The nanobody covered a largely helical surface of a DUF4242 domain-containing protein from Alphaproteobacteria, where acidic side chains bordered a patch of aromatic and aliphatic ones. All structures and binding outcomes here were computed, not measured.

Target sequence: MAIKNWMAIHTFVSDEARREYCTPPKEVATEKEWAAYGDSLPRAKCRQEWLGTDEFFFCHWQAESEEDIHAELADIGLDKLINTVCYEMHRFTSFYRNSDDKRVYPPLDVDDNAELAERVHQG

Starting nanobody: QVQLVETGGGLVQPGGSLKLSCAASGSISSIFEMGWYRQAPGKQRELVATMKVGGTTNSEDSVKGRFTISRDNAKNTVYLQMNSLKPEDTAVYYCNAWPSIWTDYDYWGQGTQVTVSS

A model of the two together, with the target as the first chain:
């Protein structure tokens, strides 16, 4: 099975869950320690986290399937704090990656007949 | 729902060696940080050594050079090699695990007695 890239939207199940997740532990991990942990996960790898101050945040996961991401979240117990919806991503363009790869244009889910109404994608 | 089981404690003469082992079991993924604390009679529990999954260690100054922490991440098992043991190392040694960097829960083992005596 091929590894895919996923954007996960993590929504806190409550304000209490958000406060728990956002409370610094006594010893705060470095970015290297976070990255080593994310890479160590057996079912799905967490590569980036984008945390703001709202009731949701975003993570980039690498996994063969969305089910692997949900299983990983359950194994680490994070599913008690967050609900997760995953969207497969086909283009990963990054200043830090900075490769010579051509930009990928993902497949479109449109009818062969152009006069049919364009379907609104769920966001 | 992580369980920690320590082994390897016992009675040893000063200058001797012991190797402690702690295996984590239950419904778990990779464990972010594992390590050892100790509590001597009448004293507060104190850090001995910890190791993060990426290899970063932290240890108490009094055991540096004598104790070595290591991990087998595939087995979720942490080890403490204790050399040049002294009577003041006598304590109950507890395994501790912080399983996920995204949560603040940790778990403790039941402890294993280490006694350094002539």
């Amino acid at each position: 099975m091929a590894i895919k890239n996923w954007m996960a939207i993590h929504t806190f199940v409550s304000d209490e869950a958000r406060r728990e997740y956002c409370t610094p532990p006594k010893e705060v991990a470095t970015e290297k320690e976070w990255a080593a942990y994310g890479d160590s996960l057996p079912r799905a790898k967490c590569r980036q986290e984008w945390l703001g101050t709202d009731e949701f945040f975003f993570c980039h996961w690498q996994a063969e399937s969305e089910e692997d991401i949900h299983a990983e979240l359950a194994d680490i117990g994070l599913d008690k704090l967050i609900n997760t919806v995953c969207y497969e991503m086909h283009r990963f363009t990054s200043f830090y990656r900075n490769s010579d790869d051509k930009r990928v244009y993902p497949p479109l889910d449109v009818d062969d007949n152009a006069e049919l109404a364009e379907r609104v994608h769920q966001g | 729902q992580v369980q920690l089981v320590e082994t390897g404690g016992g009675l040893v003469q000063p200058g001797g060696s012991l190797k402690l082992s702690c295996a984590a079991s239950g419904s778990i993924s990779s464990i972010f940080e594992m390590g050892w604390y100790r509590q001597a009679p009448g004293k507060q529990r104190e850090l001995v050594a910890t190791m993060k999954v990426g290899g970063t260690t932290n240890s108490e100054d009094s055991v540096k050079g004598r104790f070595t922490i290591s991990r087998d991440n595939a087995k979720n098992t942490v080890y403490l090699q204790m050399n040049s043991l002294k009577p003041e190392d006598t304590a109950v040694y507890y395994c501790n695990a912080w399983p996920s960097i995204w949560t603040d829960y940790d778990y403790w083992g039941q402890g294993t007695q280490v006694t350094v005596s002539s």

Numbering ran sequentially along each chain, and mutations were always in the binder.

## Mutant 1: G54R+Y105V

G54 in CDR2 grazed target A36, and Y105 in CDR3 had no steady partner. The model predicted a far weaker interface than the starting design's. No reliable pose emerged, leaving the cause unclear, though arginine may have been too bulky for the glycine's place.

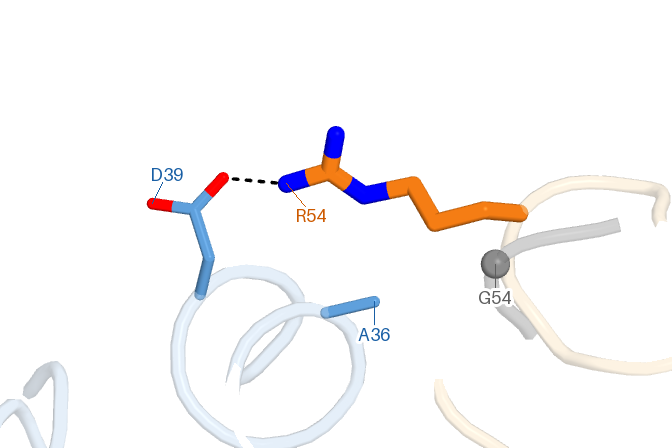
G54R near target A36 and D39, with the old residue gray, the new orange and the target blue. Each close-up shows one of several predicted models, with close polar atoms joined by dashes; some don't hold up in repeat predictions, and the text doesn't count them.

## Mutant 2: T56S+D104R

T56 in CDR2 brushed target E33, while D104 in CDR3 made no lasting contact. Predicted affinity came out ahead, and this mutant became the running best. S56 hydrogen-bonded to target E33, and R104 formed a salt bridge with target E20 and lay against T23 and P25, although binder W102 lost its hydrogen bond to target Y21. Removing a negative charge near an acidic surface plausibly helped, but neither mutation was tested alone.

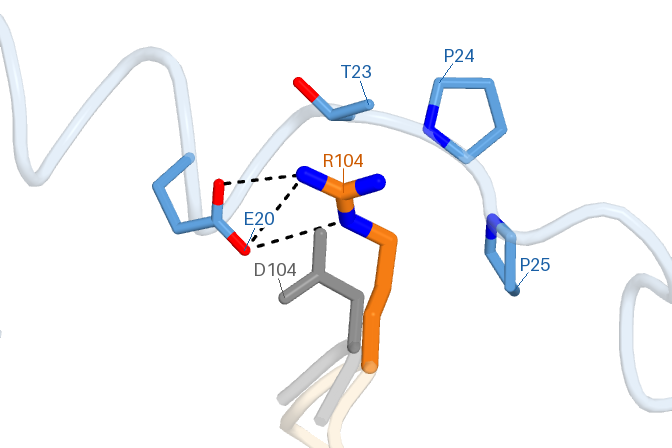
D104R beside target E20, T23, P24 and P25.

## Mutant 3: I28N+W102T

I28 in CDR1 rested on target D75, and W102 in CDR3 filled a target pocket lined by Y21, W34, Y37, L41, C46, I76 and L78. The pair yielded a far looser predicted binder. N28 added a hydrogen bond to target D75, but T102 reached only L78, and binder S30 lost its hydrogen bonds. Emptying the hydrophobic pocket was the likely cost.

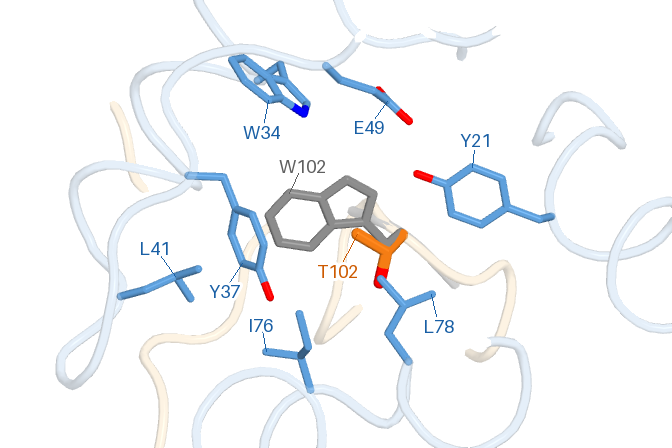
W102T among target Y21, W34, Y37 and L78.

## Mutant 4: F32Y+R104M

F32 in CDR1 lay against target E33 and Y37, and R104 paired with target E20. With these mutations, the target was expected to find an essentially unchanged partner. Y32 kept the ring's contacts, M104 only skimmed target E20, and binder Y105 gained a hydrogen bond to that glutamate as S56 lost its own. The salt bridge therefore seemed replaceable.

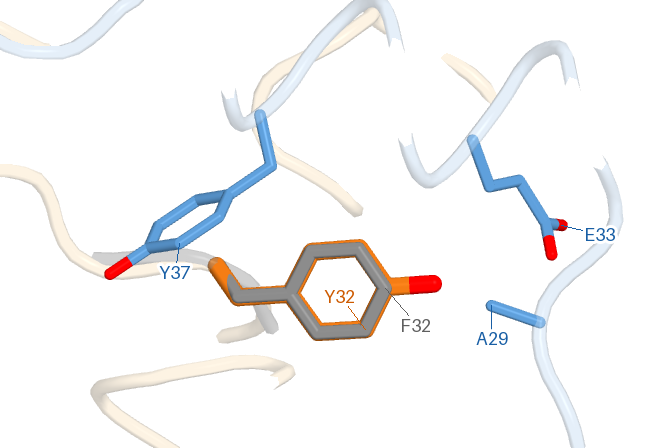
F32Y beside target A29, E33 and Y37.

## Mutant 5: S30N+S56T

S30 in CDR1 hydrogen-bonded to target S40 and, through backbone, Y37; S56 bonded to target E33. The model predicted a weaker interface. Both replacements made only glancing contact. Asparagine probably fitted the serine's niche poorly, though restoring T56 may have contributed.

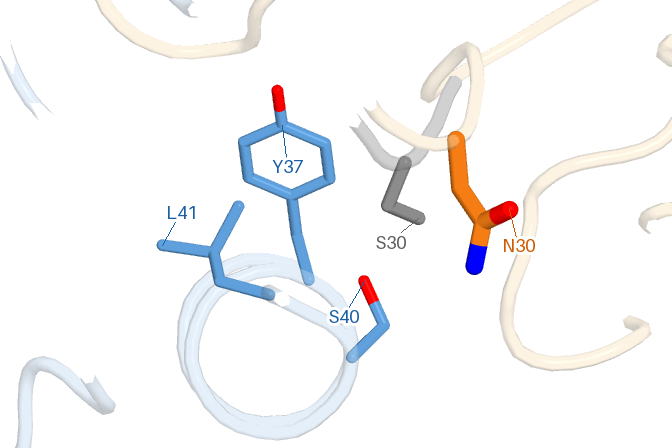
S30N beside target Y37, S40 and L41.

## Mutant 6: I28V+W102R

I28 touched target D75, and W102 occupied the pocket. Set against the running best, computed affinity came out behind. V28 made only faint contacts. R102 gained a hydrogen bond to target Y21 and a salt bridge with E49, but packed against L78 alone. The polar bonds apparently could not repay the lost aromatic packing.

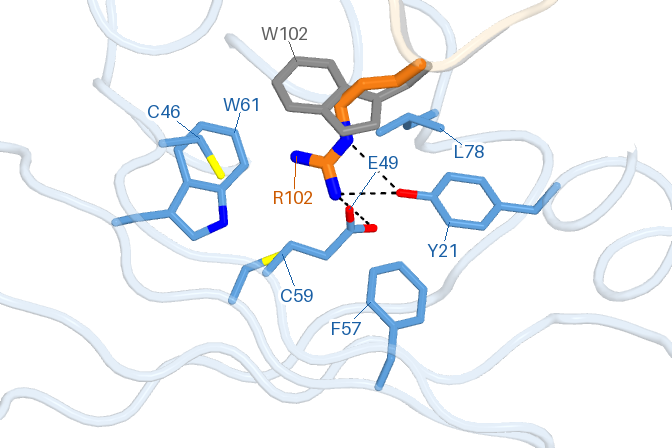
W102R among target Y21, E49, W61 and L78.

## Mutant 7: I101V+Y105K

I101 in CDR3 sat against target A29, W34 and Y37, while Y105 had no stable contact. These mutations yielded a tighter predicted binder, the new running best. V101 kept target W34 and Y37, and K105 stayed unengaged. Binder S100 gained a hydrogen bond to target Y37 as S30 lost one, and W102 reached target W61. Valine may have let the loop settle, or lysine may have complemented the acidic surface from a distance.

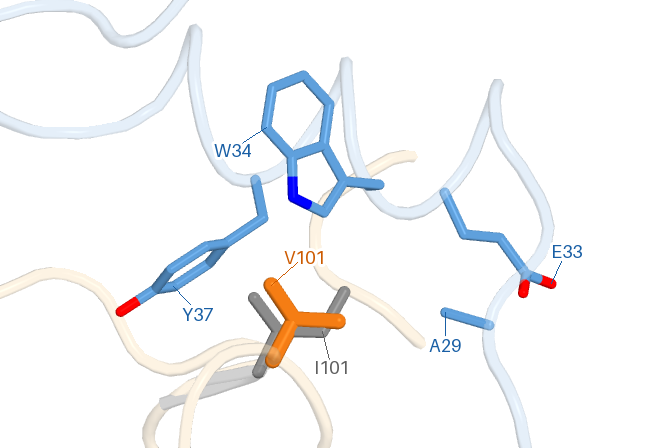
I101V beside target A29, E33, W34 and Y37.

## Mutant 8: S29M+S30G

The CDR1 serines S29 and S30 hydrogen-bonded to target E72 and S40, respectively. With both replaced, the target was predicted to find a far looser partner. The model could not place the binder reliably, perhaps because both hydroxyl anchors were gone.

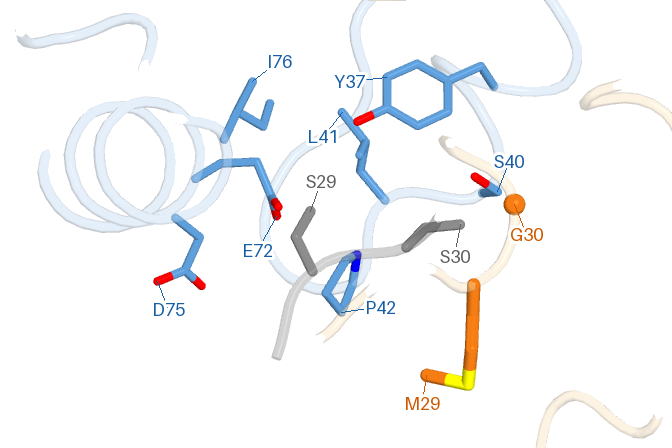
S29M+S30G laid onto the earlier pose, near target Y37, S40 and E72.

## Mutant 9: S29Y+F32Y

S29 bonded to target E72, and F32 covered target A29, E33 and Y37. In the model, the pair greatly weakened the interface. Y32 added a hydrogen bond to target E33, but Y29 lost the bond to E72, and binder S100 let go of target Y37. Since mutant 4 had tolerated F32Y, bulk at position 29 was the likelier cause.

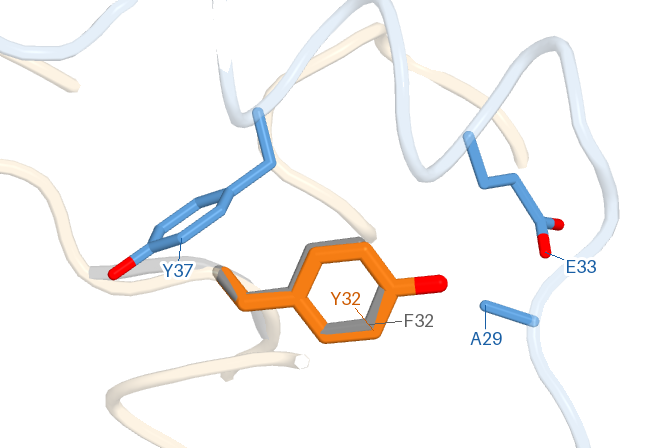
F32Y against target A29, E33 and Y37.

## Mutant 10: S27D+S29G

S27 in CDR1 grazed target D75, while S29 held target E72. Predicted affinity fell behind the running best. D27 remained marginal, and G29 had no steady contact. The missing hydroxyl could explain this, as could a new negative charge near target D75.

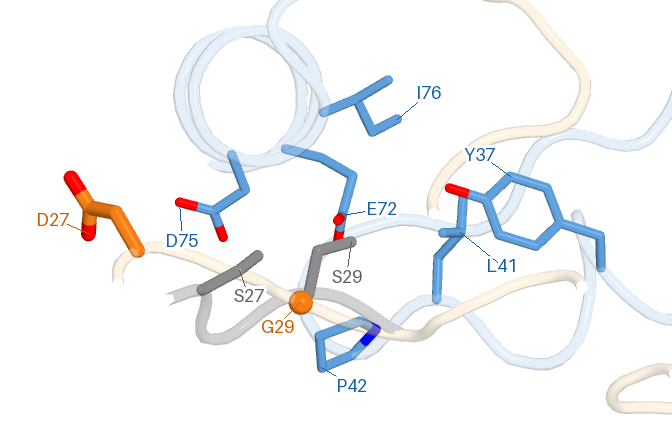
S27D+S29G near target P42, E72 and D75.

## Mutant 11: K52R+R104K

K52 in CDR2 formed salt bridges with target E27 and E33, as R104 did with target E20. The swaps yielded a predicted binder about equivalent to the running best. R52 kept the bridge to target E33 and bonded to the backbone of E27, while K104 bonded to the target backbone at E20 and T23. Either long, basic side chain seemed to serve.

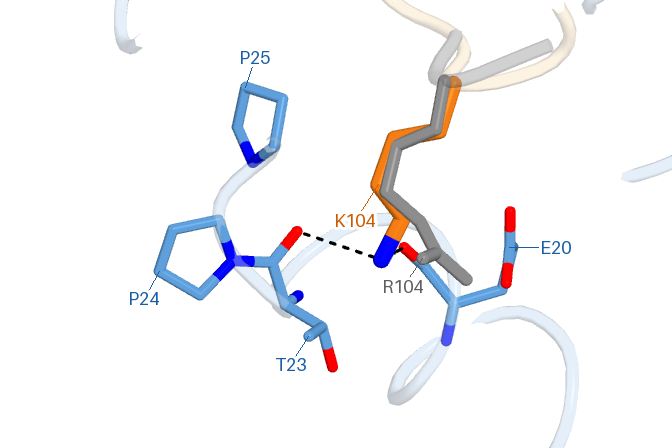
R104K beside target E20, T23, P24 and P25.

## Mutant 12: I28Y+P99Y

I28 now only brushed target D75, and P99 in CDR3 made a backbone hydrogen bond to target Y37. Offered two tyrosines, the target was expected to find much the same partner. Y28 stayed peripheral, while Y99 kept the bond and touched target I76. A backbone bond presumably depended little on the side chain.

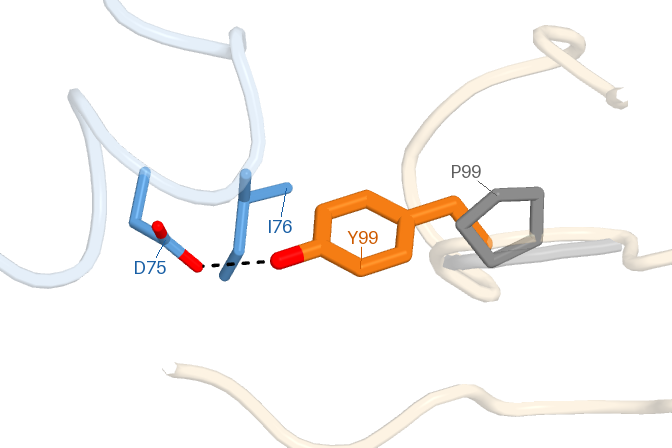
P99Y beside target D75 and I76.

## Mutant 13: F32D+V101M

F32 and V101 both leaned on target Y37, with F32 also against target A29 and E33, and V101 against W34. The model predicted a much weaker interface and gave no dependable pose. Trading a ring for a carboxylate beside target E33 was probably unfavorable, and methionine may have crowded the loop.

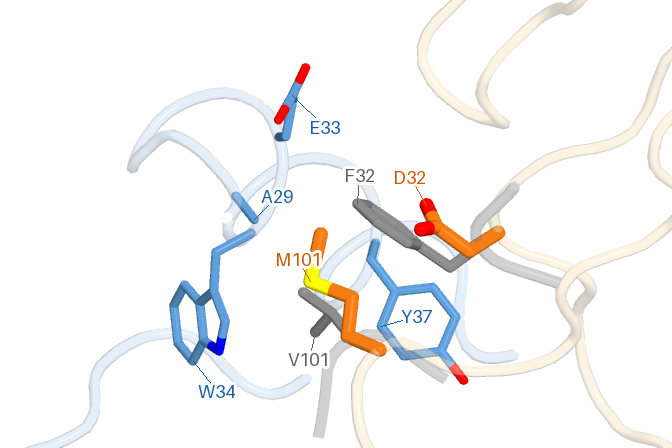
F32D+V101M near target A29, E33, W34 and Y37.

## Mutant 14: S29A+F32L

S29 offered a hydrogen bond to target E72, and F32 a ring to target Y37. Computed affinity came out far behind. Without a trustworthy pose, contacts could not explain why, but the lost hydroxyl, the lost flat ring or both may have mattered.

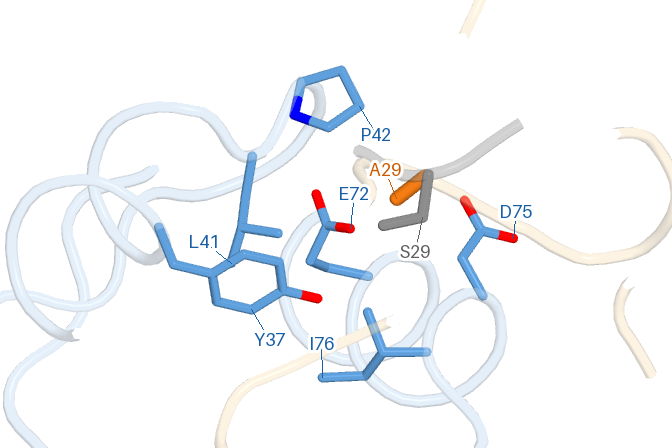
S29A near target E72, D75 and I76.

## Mutant 15: S56P+S100F

S56 bonded to target E33, and S100 in CDR3 to target Y37. The pair yielded a looser modelled binder. P56 lost contact, F100 met target I76 instead, and binder W98 and W102 parted from target P25 and W34, respectively. Proline's rigidity or phenylalanine's bulk may have displaced the loops.

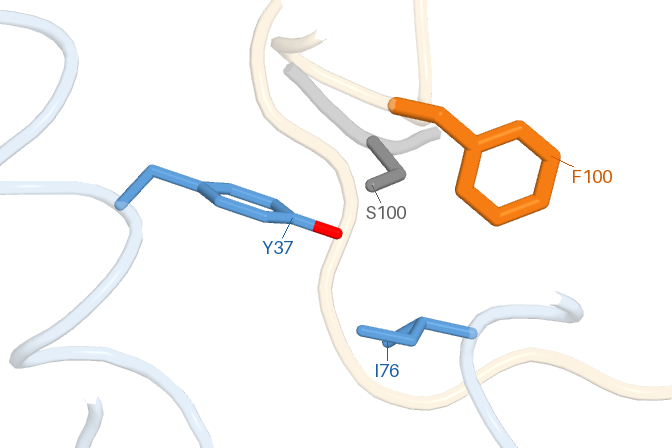
S100F beside target Y37 and I76.

## Mutant 16: I28Y+W102F

I28 skimmed target D75, and W102 filled the pocket. With these changes, the target was predicted to find a comparable partner. Y28 settled on target D75 and I76, while F102 retained target W34, Y37, C46, I76 and L78. Binder S29 switched its hydrogen bond from target E72 to R43. A smaller ring seemed adequate, possibly helped by Y28.

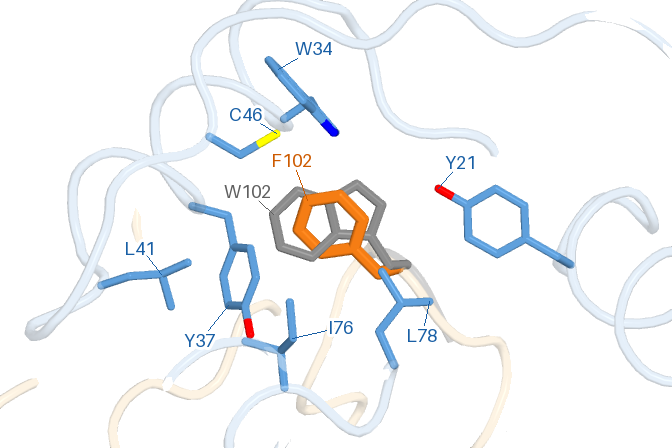
W102F among target W34, Y37, C46, I76 and L78.

## Mutant 17: S56G+P99R

S56 bonded to target E33, and P99 through backbone to target Y37. The model left the interface about as strong as before. G56 lost contact, whereas R99 kept the backbone bond and added a salt bridge with target D75. Gain and loss may have cancelled, or both may have been small.

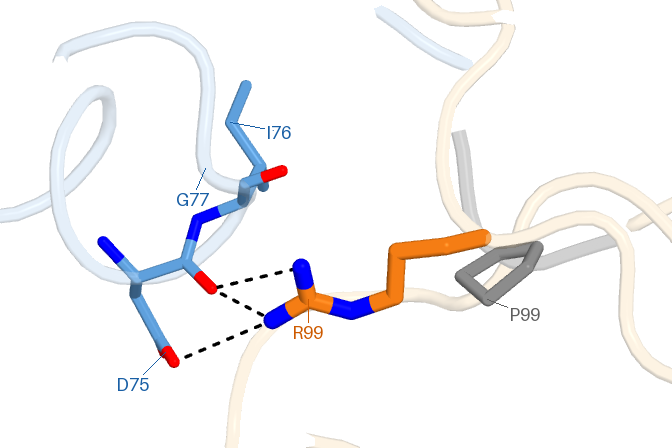
P99R beside target D75, I76 and G77.

## Mutant 18: E33N+S56Q

The binder's own E33, in CDR1, sat near the like-charged target E27, while S56 bonded to the target's E33. Predicted affinity came out ahead, making this the running best. N33 lightly touched target E27, and Q56 lay against target E33 without the hydrogen bond. Relief of charge repulsion was the likely reason, although the mutations were not separated.

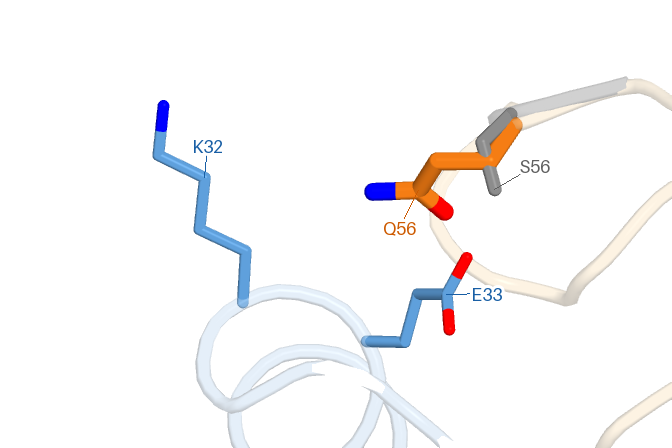
S56Q beside target K32 and E33.

## What the predictions favored

The best design overall carried E33N+T56Q+I101V+D104R+Y105K and was predicted to bind far better than the start, with a confidently modelled interface.

Final nanobody: QVQLVETGGGLVQPGGSLKLSCAASGSISSIFNMGWYRQAPGKQRELVATMKVGGQTNSEDSVKGRFTISRDNAKNTVYLQMNSLKPEDTAVYYCNAWPSVWTRKDYWGQGTQVTVSS

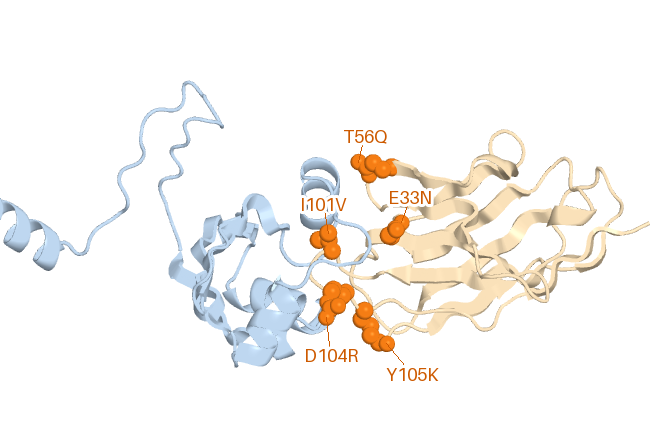
The final complex, with the target pale blue, the binder pale orange and the changed side chains as orange spheres.

The predictions favored an aromatic residue at binder position 102, tryptophan or phenylalanine, in the target's hydrophobic pocket. Around target Y37, they favored another ring at binder position 32 and the compact S100 and V101. The binder's small hydrogen-bonding S29 and S30 seemed worth keeping, since every mutant altering either fell behind.

At the acidic rim, the predictions favored a basic residue at binder position 52 and no negative charge at 33 or 104, while position 99 accepted varied side chains. They argued against polar residues in the pocket, bulk at 29 or 100, and loss of the ring at 32. Because the mutations came in pairs, each of these preferences remained an inference.